# Mutating a nanobody against the helical surface of Pcc1

A binder that covers a helical surface must fit its side chains among hydrophobic ridges while accommodating the charged groups around them. The site on transcription factor Pcc1, from Candidatus Bathyarchaeota, posed this problem: Trp73, Met76, Leu77, Val80, Leu81 and Leu84 offered nonpolar surface, while Lys23, Glu26, Glu31 and Arg72 supplied charge. All structures and outcomes were computed by comparing predicted interfaces, and none was measured.

Target sequence: MRKKFLVDAKVSMDIGSKIKAEKIVEALRLEAKSMSTLRFKVLLRRKGRKILIIFKSSDLSALRSSINSFCRWVNMLRNVLDTLG

Starting nanobody sequence: QVQLQESGGGLVQAGGSLRLSCAASGRTIRNDVVGWYRQAPGKERELVATIIGESVTVYADSVRGRFTIARDNAKNTVYLQMNSLNPEDTAVYYCNAVGMDFLSGIEYNYWGQGTQVTVSS

Predicted structure:
């Protein structure tokens, strides 16, 4: 169940486009689901042109690493979407 | 060792079709960002189509409506179906796969060797 997490972190990223934000959330849905365990959860939402990523973890080190990795991945996806227009 | 092997290139008349394949070994690419790039003589390599995650696809304007990218996860393969080909599509086509291990932060970036597509008038 979700009650064993010590730390919550929320990251909001402005994608600048509702359509691109929708594509990023859809593209990350599988990764977020596959990473979720009893000790770690990743939740994704879109709000307008922004995406909200909620990380829940019992381990601060895993939390920091996961936040960094997801943000880098979102930025890469944004760059790909911007390149193709 | 990870390898991407392109196949399906060749010579085709204008108006024709080809299907390119990018088969991966050494790594499962179902979660990777997989893109097809092309490079014509004297030009820079350009991104043509990409498939992101399970089913999100994006296309360059020059191929939208004519090319379709798709993945077959059972075969660990990504395809580019190219229809209504014209001479301007002549190029070497390359497959690229970019992945990440989210816990370690290690990024993986692999390229295939390319497959020639030649469209005659």
């Amino acid at each position: 169940m979700r009650k064993k997490f010590l730390v919550d972190a929320k990251v909001s990223m402005d994608i600048g486009s509702k359509i691109k934000a929708e594509k990023i959330v859809e593209a990350l849905r599988l990764e977020a689901k596959s990473m979720s365990t009893l000790r770690f959860k990743v939740l994704l939402r879109r709000k307008g042109r922004k995406i909200l990523i909620i990380f829940k973890s019992s381990d601060l080190s895993a939390l920091r690493s996961s936040i960094n990795s997801f943000c880098r991945w979102v930025n890469m996806l944004r760059n790909v979407l911007d390149t193709l227009g | 060792q990870v390898q991407l092997q392109e196949s399906g290139g060749g010579l085709v008349q204008a108006g024709g079709s080809l299907r390119l394949s990018c088969a991966a070994s050494g790594r499962t690419i179902r979660n990777d960002v997989v893109g097809w790039y092309r490079q014509a003589p004297g030009k820079e390599r350009e991104l043509v189509a990409t498939i992101i995650g399970e089913s999100v696809t994006v296309y360059a304007d020059s191929v939208r409506g004519r090319f379709t990218i798709a993945r077959d996860n059972a075969k660990n393969t990504v395809y580019l179906q190219m229809n209504s080909l014209n001479p301007e599509d002549t190029a070497v086509y390359y497959c690229n796969a970019v992945g990440m291990d989210f816990l370690s932060g290690i990024e993986y970036n692999y390229w295939g060797q390319g497959t020639q597509v030649t469209v005659s008038s």

Residues are numbered sequentially along each chain, without an antibody numbering scheme. Initially, the nanobody's CDR1 met target Trp73 and Met76, its CDR2 spanned the surface from target Lys23 to Leu84, and its CDR3 lay around target Ser69, Arg72 and Trp73. Each round was compared with the baseline, the best design up to that point.

## Round 1: Asn31 to Gly and Val56 to Ile

Mutating Asn31 to Gly in CDR1 and Val56 to Ile in CDR2 produced weaker predicted binding. Position 31 had only grazed the target. Ile56 kept valine's contacts with target Lys23 and Ala27 but lost Glu26, while binder Thr50 and Ile52 also lost packing. The larger side chain may have displaced CDR2, although neither mutation was isolated, and both were discarded.

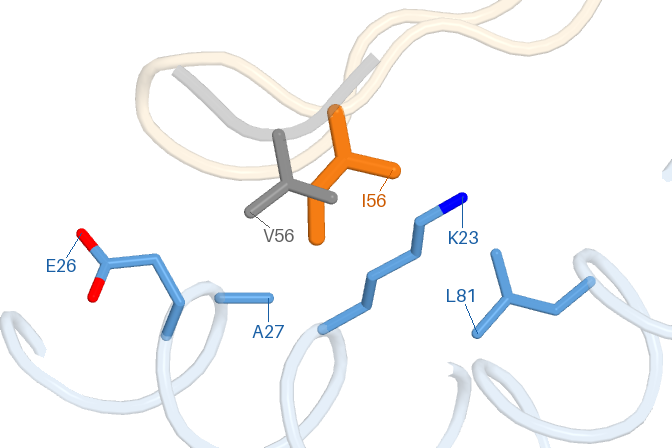
Val56 to Ile beside target Lys23, Glu26, Ala27 and Leu81, with the old side chain gray, the new one orange and target residues blue. Only one of the repeated predictions is pictured each time, with dashes for its possible hydrogen bonds; the text goes by what most predictions agree on, which may be fewer bonds.

## Round 2: Val58 to Ala

Val58 to Ala, in CDR2, helped binding in the prediction. Valine had rested against target Leu81 and Leu84, and alanine retained only Leu84, but neighbouring binder Thr57 gained a backbone hydrogen bond to target Lys23. The smaller side chain perhaps let this segment settle closer to the helices. Ala58 entered the baseline.

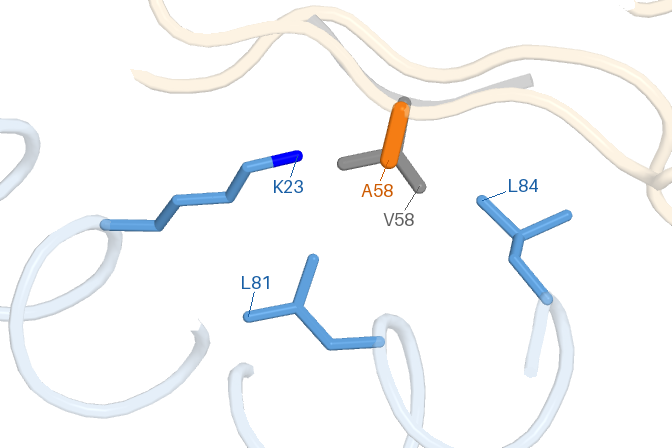
Val58 to Ala, with target Lys23, Leu81 and Leu84.

## Round 3: Val33 to Ile

Val33 to Ile, in CDR1, came out level with the baseline in predicted binding. Isoleucine added target Leu77 to the existing contacts with Trp73 and Met76, and binder Met100 and Glu107 reached target Met76. Binder Val98, however, lost its packing on target Trp73. The rearrangement brought no apparent net benefit, and valine stayed.

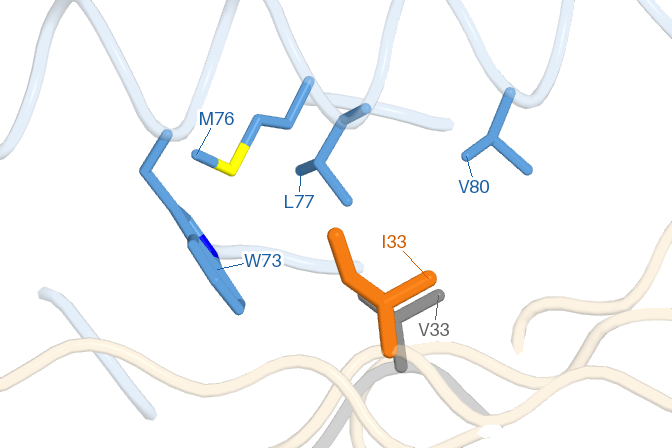
Val33 to Ile, with target Trp73, Met76, Leu77 and Val80.

## Round 4: Thr57 to Pro

The computed verdict on Thr57 to Pro, in CDR2, was a probable gain in affinity. Both residues made a backbone hydrogen bond to target Lys23, so the contacts did not explain it. Proline restricts backbone rotation and may have held the segment in a favourable shape. Pro57 was carried forward.

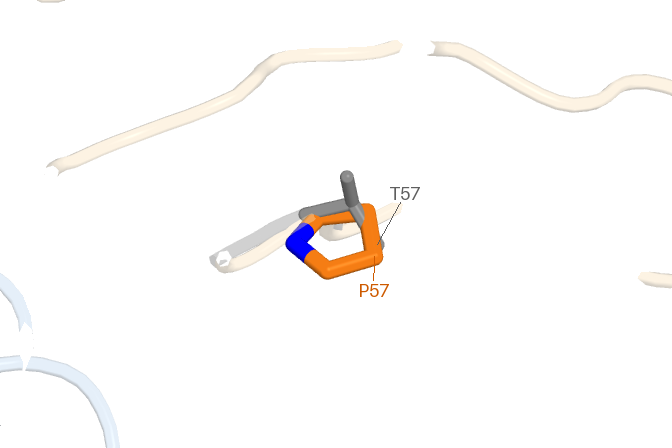
Thr57 to Pro, with no target residue close enough to be drawn.

## Round 5: Asn31 to Ser

Given Asn31 to Ser, binding was expected to be essentially unaltered. Both small polar residues merely brushed target Leu30, Glu31 and Trp73, suggesting that the asparagine amide contributed little at this edge. The baseline was retained.

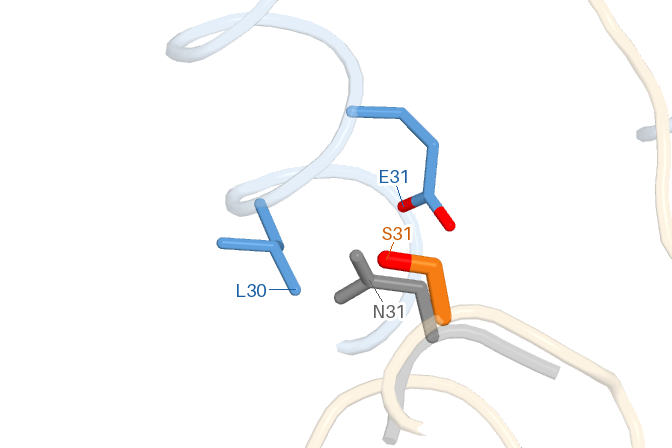
Binder Asn31 to Ser, near target Leu30 and Glu31.

## Round 6: Tyr59 to Ala

Tyr59 to Ala, in CDR2, left predicted binding much as it was. Tyrosine had made only glancing contact with target Leu84, and alanine did the same. The aromatic ring thus seemed dispensable to the interface, but removing it offered no advantage and Tyr59 remained.

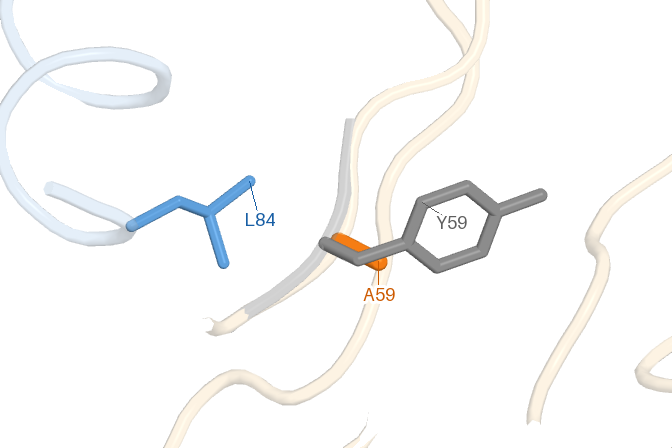
Tyr59 to Ala, near target Leu84.

## Round 7: Pro57 to Thr and Glu107 to Ile

Pro57 to Thr, combined with Glu107 to Ile in CDR3, hindered modelled binding. Thr57 preserved the backbone bond to target Lys23. Glu107 had packed against target Arg72 and formed a salt bridge with it, whereas uncharged isoleucine scarcely reached it. The broken ion pair was a possible cause, but undoing the proline could have been sufficient. Neither mutation was kept.

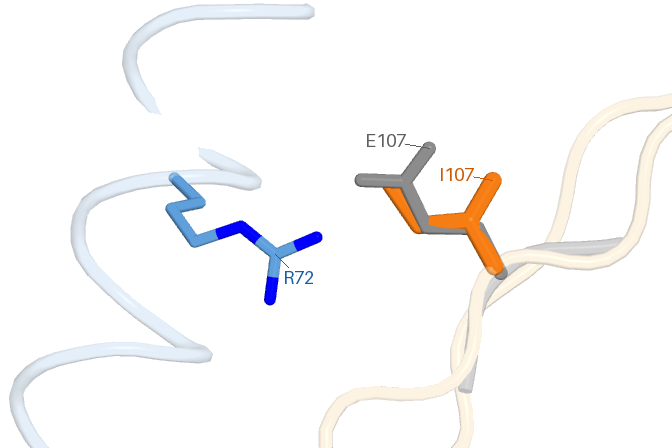
Glu107 to Ile, beside target Arg72.

## Round 8: Ala58 to Leu and Phe102 to Tyr

Ala58 to Leu with Phe102 to Tyr, in CDR3, fell far behind the baseline in predicted binding. Leu58 pressed against target Leu81 and Leu84, which alanine by now only skimmed, while binder Leu47 lost target Thr83 and binder Ile52 lost target Leu81. Tyr102 kept the phenylalanine contacts and added a hydrogen bond to target Trp73.

Bulk at position 58 may have pushed CDR2 outward, consistent with the earlier preference for alanine, but a cost of burying the tyrosine hydroxyl could not be excluded. The pair was rejected.

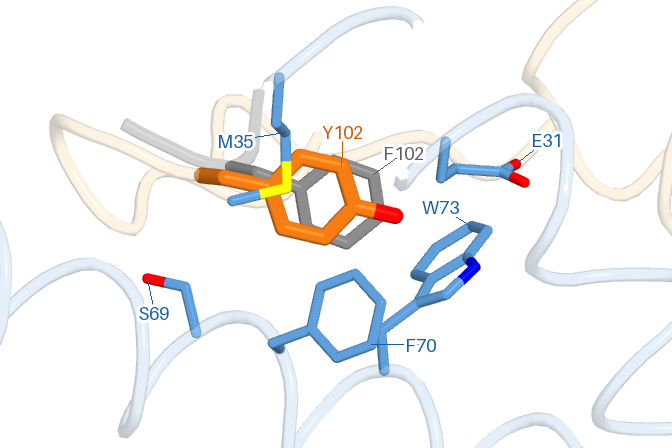
Phe102 to Tyr, among target Glu31, Met35, Ser69, Phe70 and Trp73.

## Round 9: Pro57 to Thr and Glu107 to Leu

Pro57 to Thr with Glu107 to Leu was judged a probable loss in predicted affinity. The backbone bond at position 57 persisted, but leucine, like isoleucine, gave up the salt bridge and hardly touched target Arg72. Binder Val98 gained target Met76, and binder Ile52 lost target Leu81. The two mutations again could not be separated, and the baseline stood.

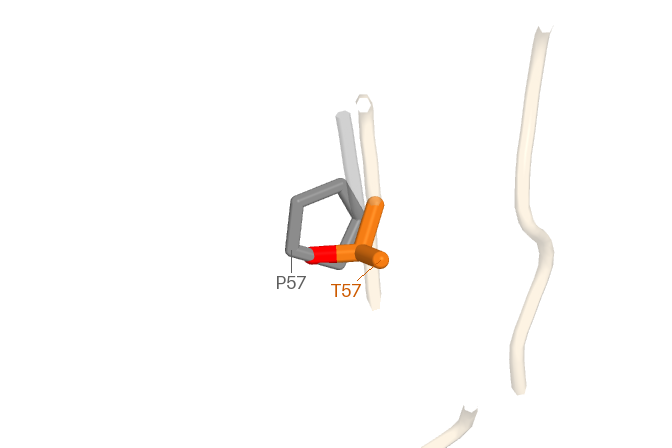
Pro57 to Thr, shown without target residues because none lies near enough.

## Round 10: Met100 to Asp and Gly105 to Gln

Given Met100 to Asp and Gly105 to Gln, both in CDR3, expected binding was greatly diminished. Methionine had lain across target Ser69, Arg72 and Trp73. Aspartate formed a salt bridge with Arg72 but packed only on Trp73. Gln105 traded glycine's backbone bond to target Arg72 for a hydrogen bond to target Ser69.

The new polar contacts apparently could not repay the lost packing, the lost backbone bond or the cost of stripping water from a carboxylate. Both mutations were dropped.

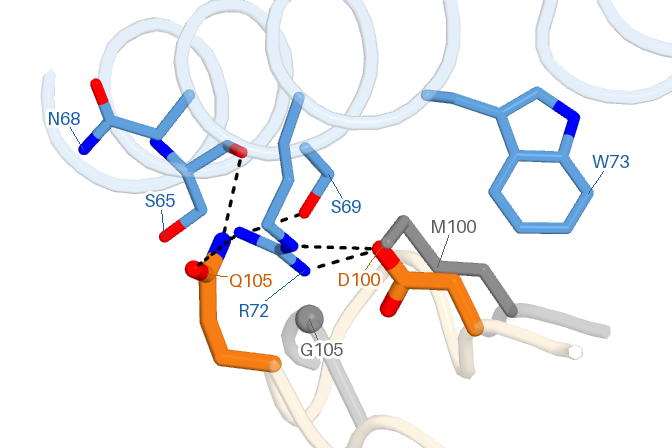
Met100 to Asp and Gly105 to Gln, with target Ser65, Asn68, Ser69, Arg72 and Trp73.

## Round 11: Asn31 to Gly and Val33 to Ile

Asn31 to Gly together with Val33 to Ile produced tighter predicted binding. Gly31 remained peripheral, while Ile33 extended valine's contacts with target Trp73 and Met76 to Leu77 and Val80. Binder Glu107 also gained target Met76.

Fuller hydrophobic packing was a plausible explanation, yet Ile33 alone had been neutral before Pro57 was introduced. Its value may have depended on the proline or on glycine's flexibility, so credit belonged to the pair. Both entered the baseline.

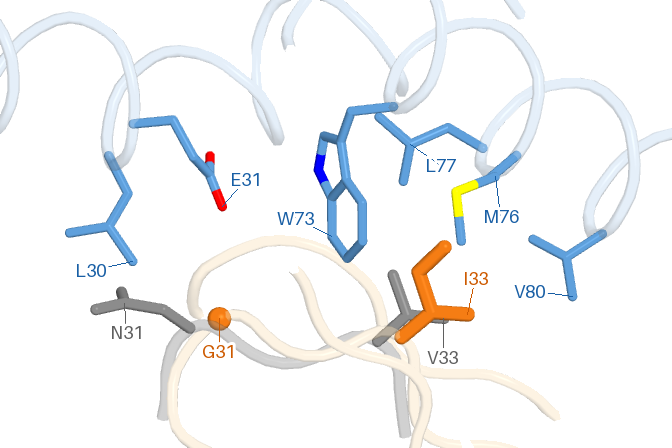
Binder Val33 to Ile and Asn31 to Gly, with target Leu30, Glu31, Trp73, Met76, Leu77 and Val80.

## Round 12: Val98 to Ile and Glu107 to Met

Val98 to Ile and Glu107 to Met, both in CDR3, were together neutral for predicted binding. Ile98 packed on target Met76, which valine had only brushed. Met107 lost the salt bridge but kept target Arg72 and Met76 and added Trp73. Nonpolar contact may have compensated for the ion pair, which appeared replaceable in this combination. The baseline was unchanged.

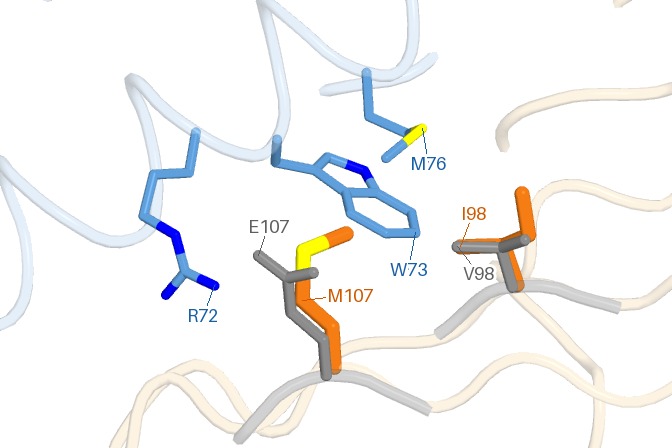
Glu107 to Met and Val98 to Ile, with target Arg72, Trp73 and Met76.

## Round 13: Gly31 to Ser and Tyr59 to Phe

Gly31 to Ser with Tyr59 to Phe came out level with the baseline in the prediction. Ser31 grazed target Glu31 and Trp73 but no longer Leu30, Phe59 stayed marginal to target Leu84, and binder Ile52 lost target Lys23. Both positions again seemed tolerant, which argued against a strict need for Gly31. Neither mutation was adopted.

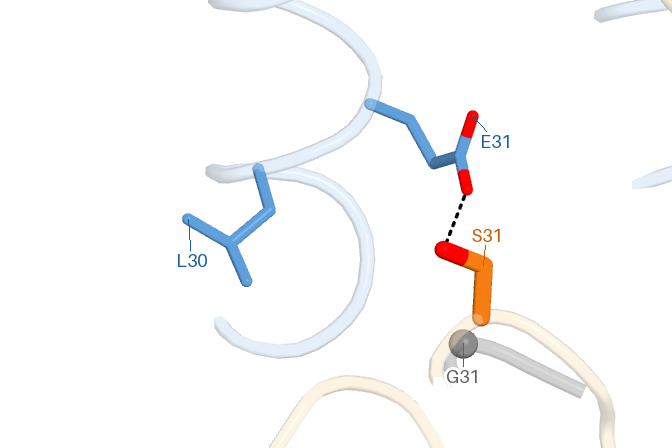
Binder Gly31 to Ser, near target Leu30 and Glu31.

## Round 14: Phe102 to Leu

Phe102 to Leu probably made no real difference to computed affinity. Leucine kept the packing against target Glu31, Met35, Ser69, Phe70 and Trp73 and the backbone bond to Ser69, although binder Glu107 lost its packing on target Arg72. This pocket seemed not to require an aromatic ring. Phe102 was retained.

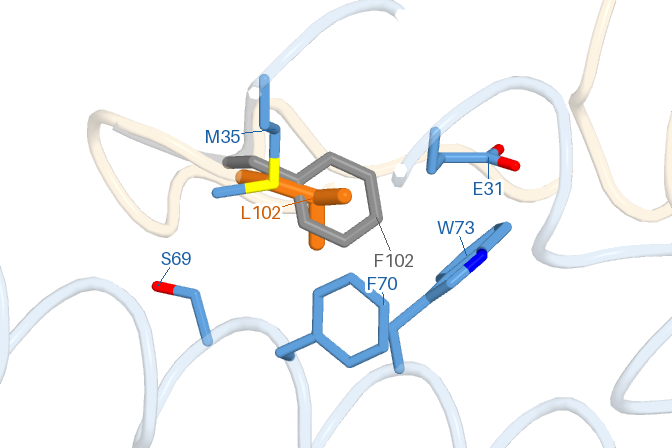
Phe102 to Leu, among target Glu31, Met35, Ser69, Phe70 and Trp73.

## Round 15: Gly105 to Asn

Given Gly105 to Asn, expected binding was about the same. Asparagine preserved the backbone bond to target Arg72, packed against that residue and added hydrogen bonds to it and to target Ser69. Such bonds may merely have replaced bonds to water. The position could evidently accept a side chain, but glycine stayed.

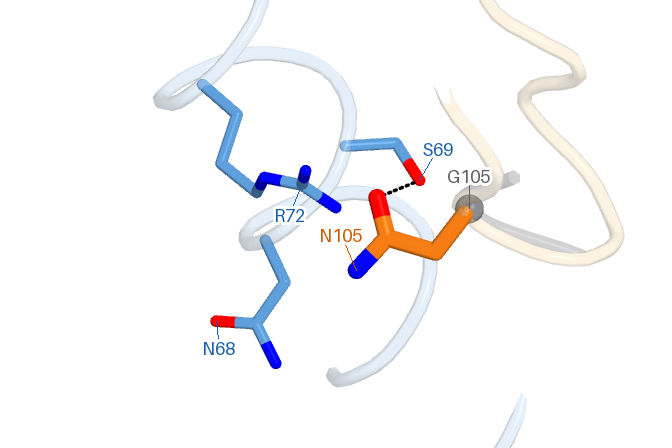
Gly105 to Asn, with target Asn68, Ser69 and Arg72.

## Round 16: Pro57 to Thr

Pro57 to Thr, made alone, produced much weaker predicted binding. The backbone bond to target Lys23 survived, but binder Ile52 lost target Lys23 and Leu81. New contacts from binder Val56, Met100 and Leu103, to target Ala27, Met76 and Ser65 respectively, did not compensate.

This supported a role for proline in shaping CDR2, and suggested that the reversion alone could have accounted for the losses in rounds 7 and 9. Pro57 was kept.

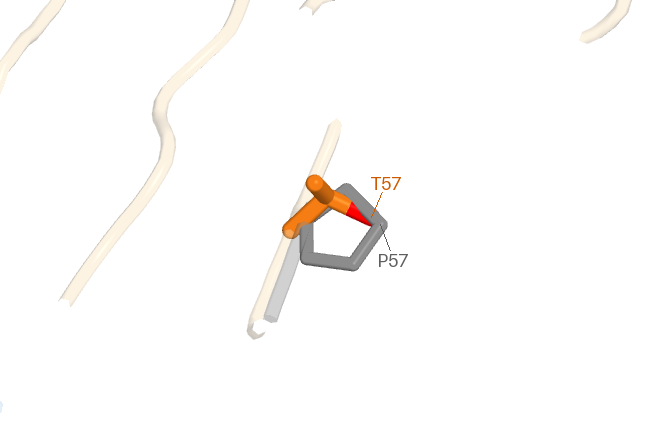
The Pro57 to Thr mutation, too distant from the target for any of its residues to be drawn.

## Round 17: Phe102 to His

Phe102 to His was neutral for modelled binding. The smaller, more polar ring kept target Glu31, Met35 and Trp73 and the backbone bond to Ser69, while losing packing on Ser69 and Phe70. Partial filling of the pocket appeared sufficient, and the baseline was retained.

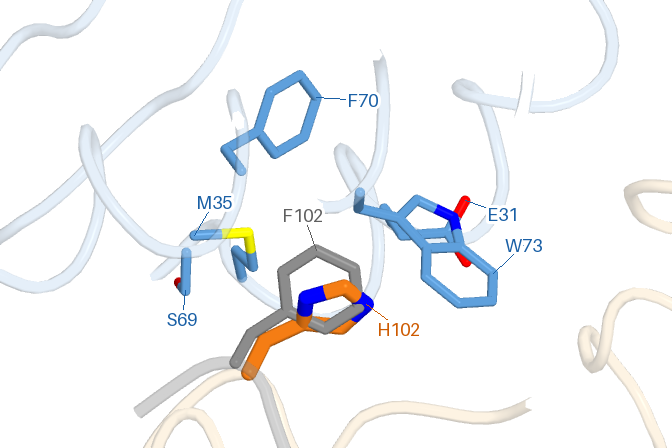
Phe102 to His, among target Glu31, Met35, Ser69, Phe70 and Trp73.

## The resulting design

The best design was that of round 11, carrying Asn31 to Gly, Val33 to Ile, Thr57 to Pro and Val58 to Ala. It was predicted to bind far better than the starting nanobody, and its interface was modelled with confidence.

Final sequence: QVQLQESGGGLVQAGGSLRLSCAASGRTIRGDIVGWYRQAPGKERELVATIIGESVPAYADSVRGRFTIARDNAKNTVYLQMNSLNPEDTAVYYCNAVGMDFLSGIEYNYWGQGTQVTVSS

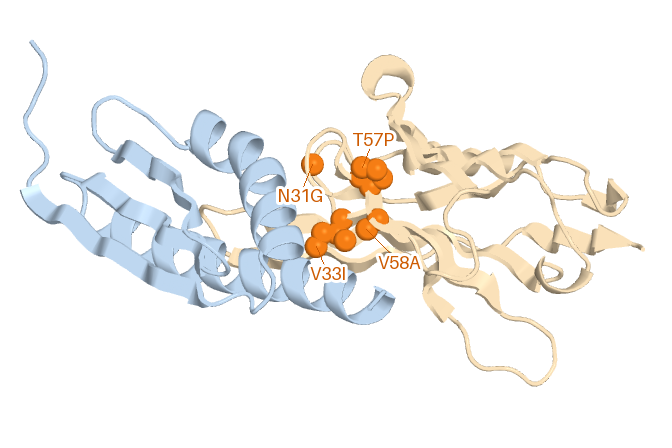
The whole final complex, with the target pale blue, the binder pale orange and side chains that differ from the start as orange spheres.

## What Pcc1 asked of a binder

The predictions most clearly favoured proline at binder position 57 and a small residue, alanine, at 58, beside target Lys23 and Leu84. Hydrophobic coverage came from binder Ile33 on target Trp73, Met76, Leu77 and Val80, supported by binder Leu47, Thr50, Ile52 and Val56 across the neighbouring helical surface.

In CDR3, the favoured arrangement placed the long, nonpolar Met100 over target Arg72 and Trp73, with backbone bonds from position 102 to target Ser69 and from 105 to target Arg72. Position 102 accepted Phe, Leu or His, and 105 accepted Gly or Asn. Position 107 accommodated glutamate or, alongside Ile98, methionine, both long enough to lie against target Arg72. Binder positions 31 and 59 were permissive.

Above all, the predictions argued against returning Pro57 to threonine. They also disfavoured Leu58 with Tyr102, Asp100 with Gln105, and Ile56 with Gly31, although only as pairs. Added hydrogen bonds or salt bridges were no assurance of a predicted gain on this surface, where the fit and shape of the loops appeared to matter more.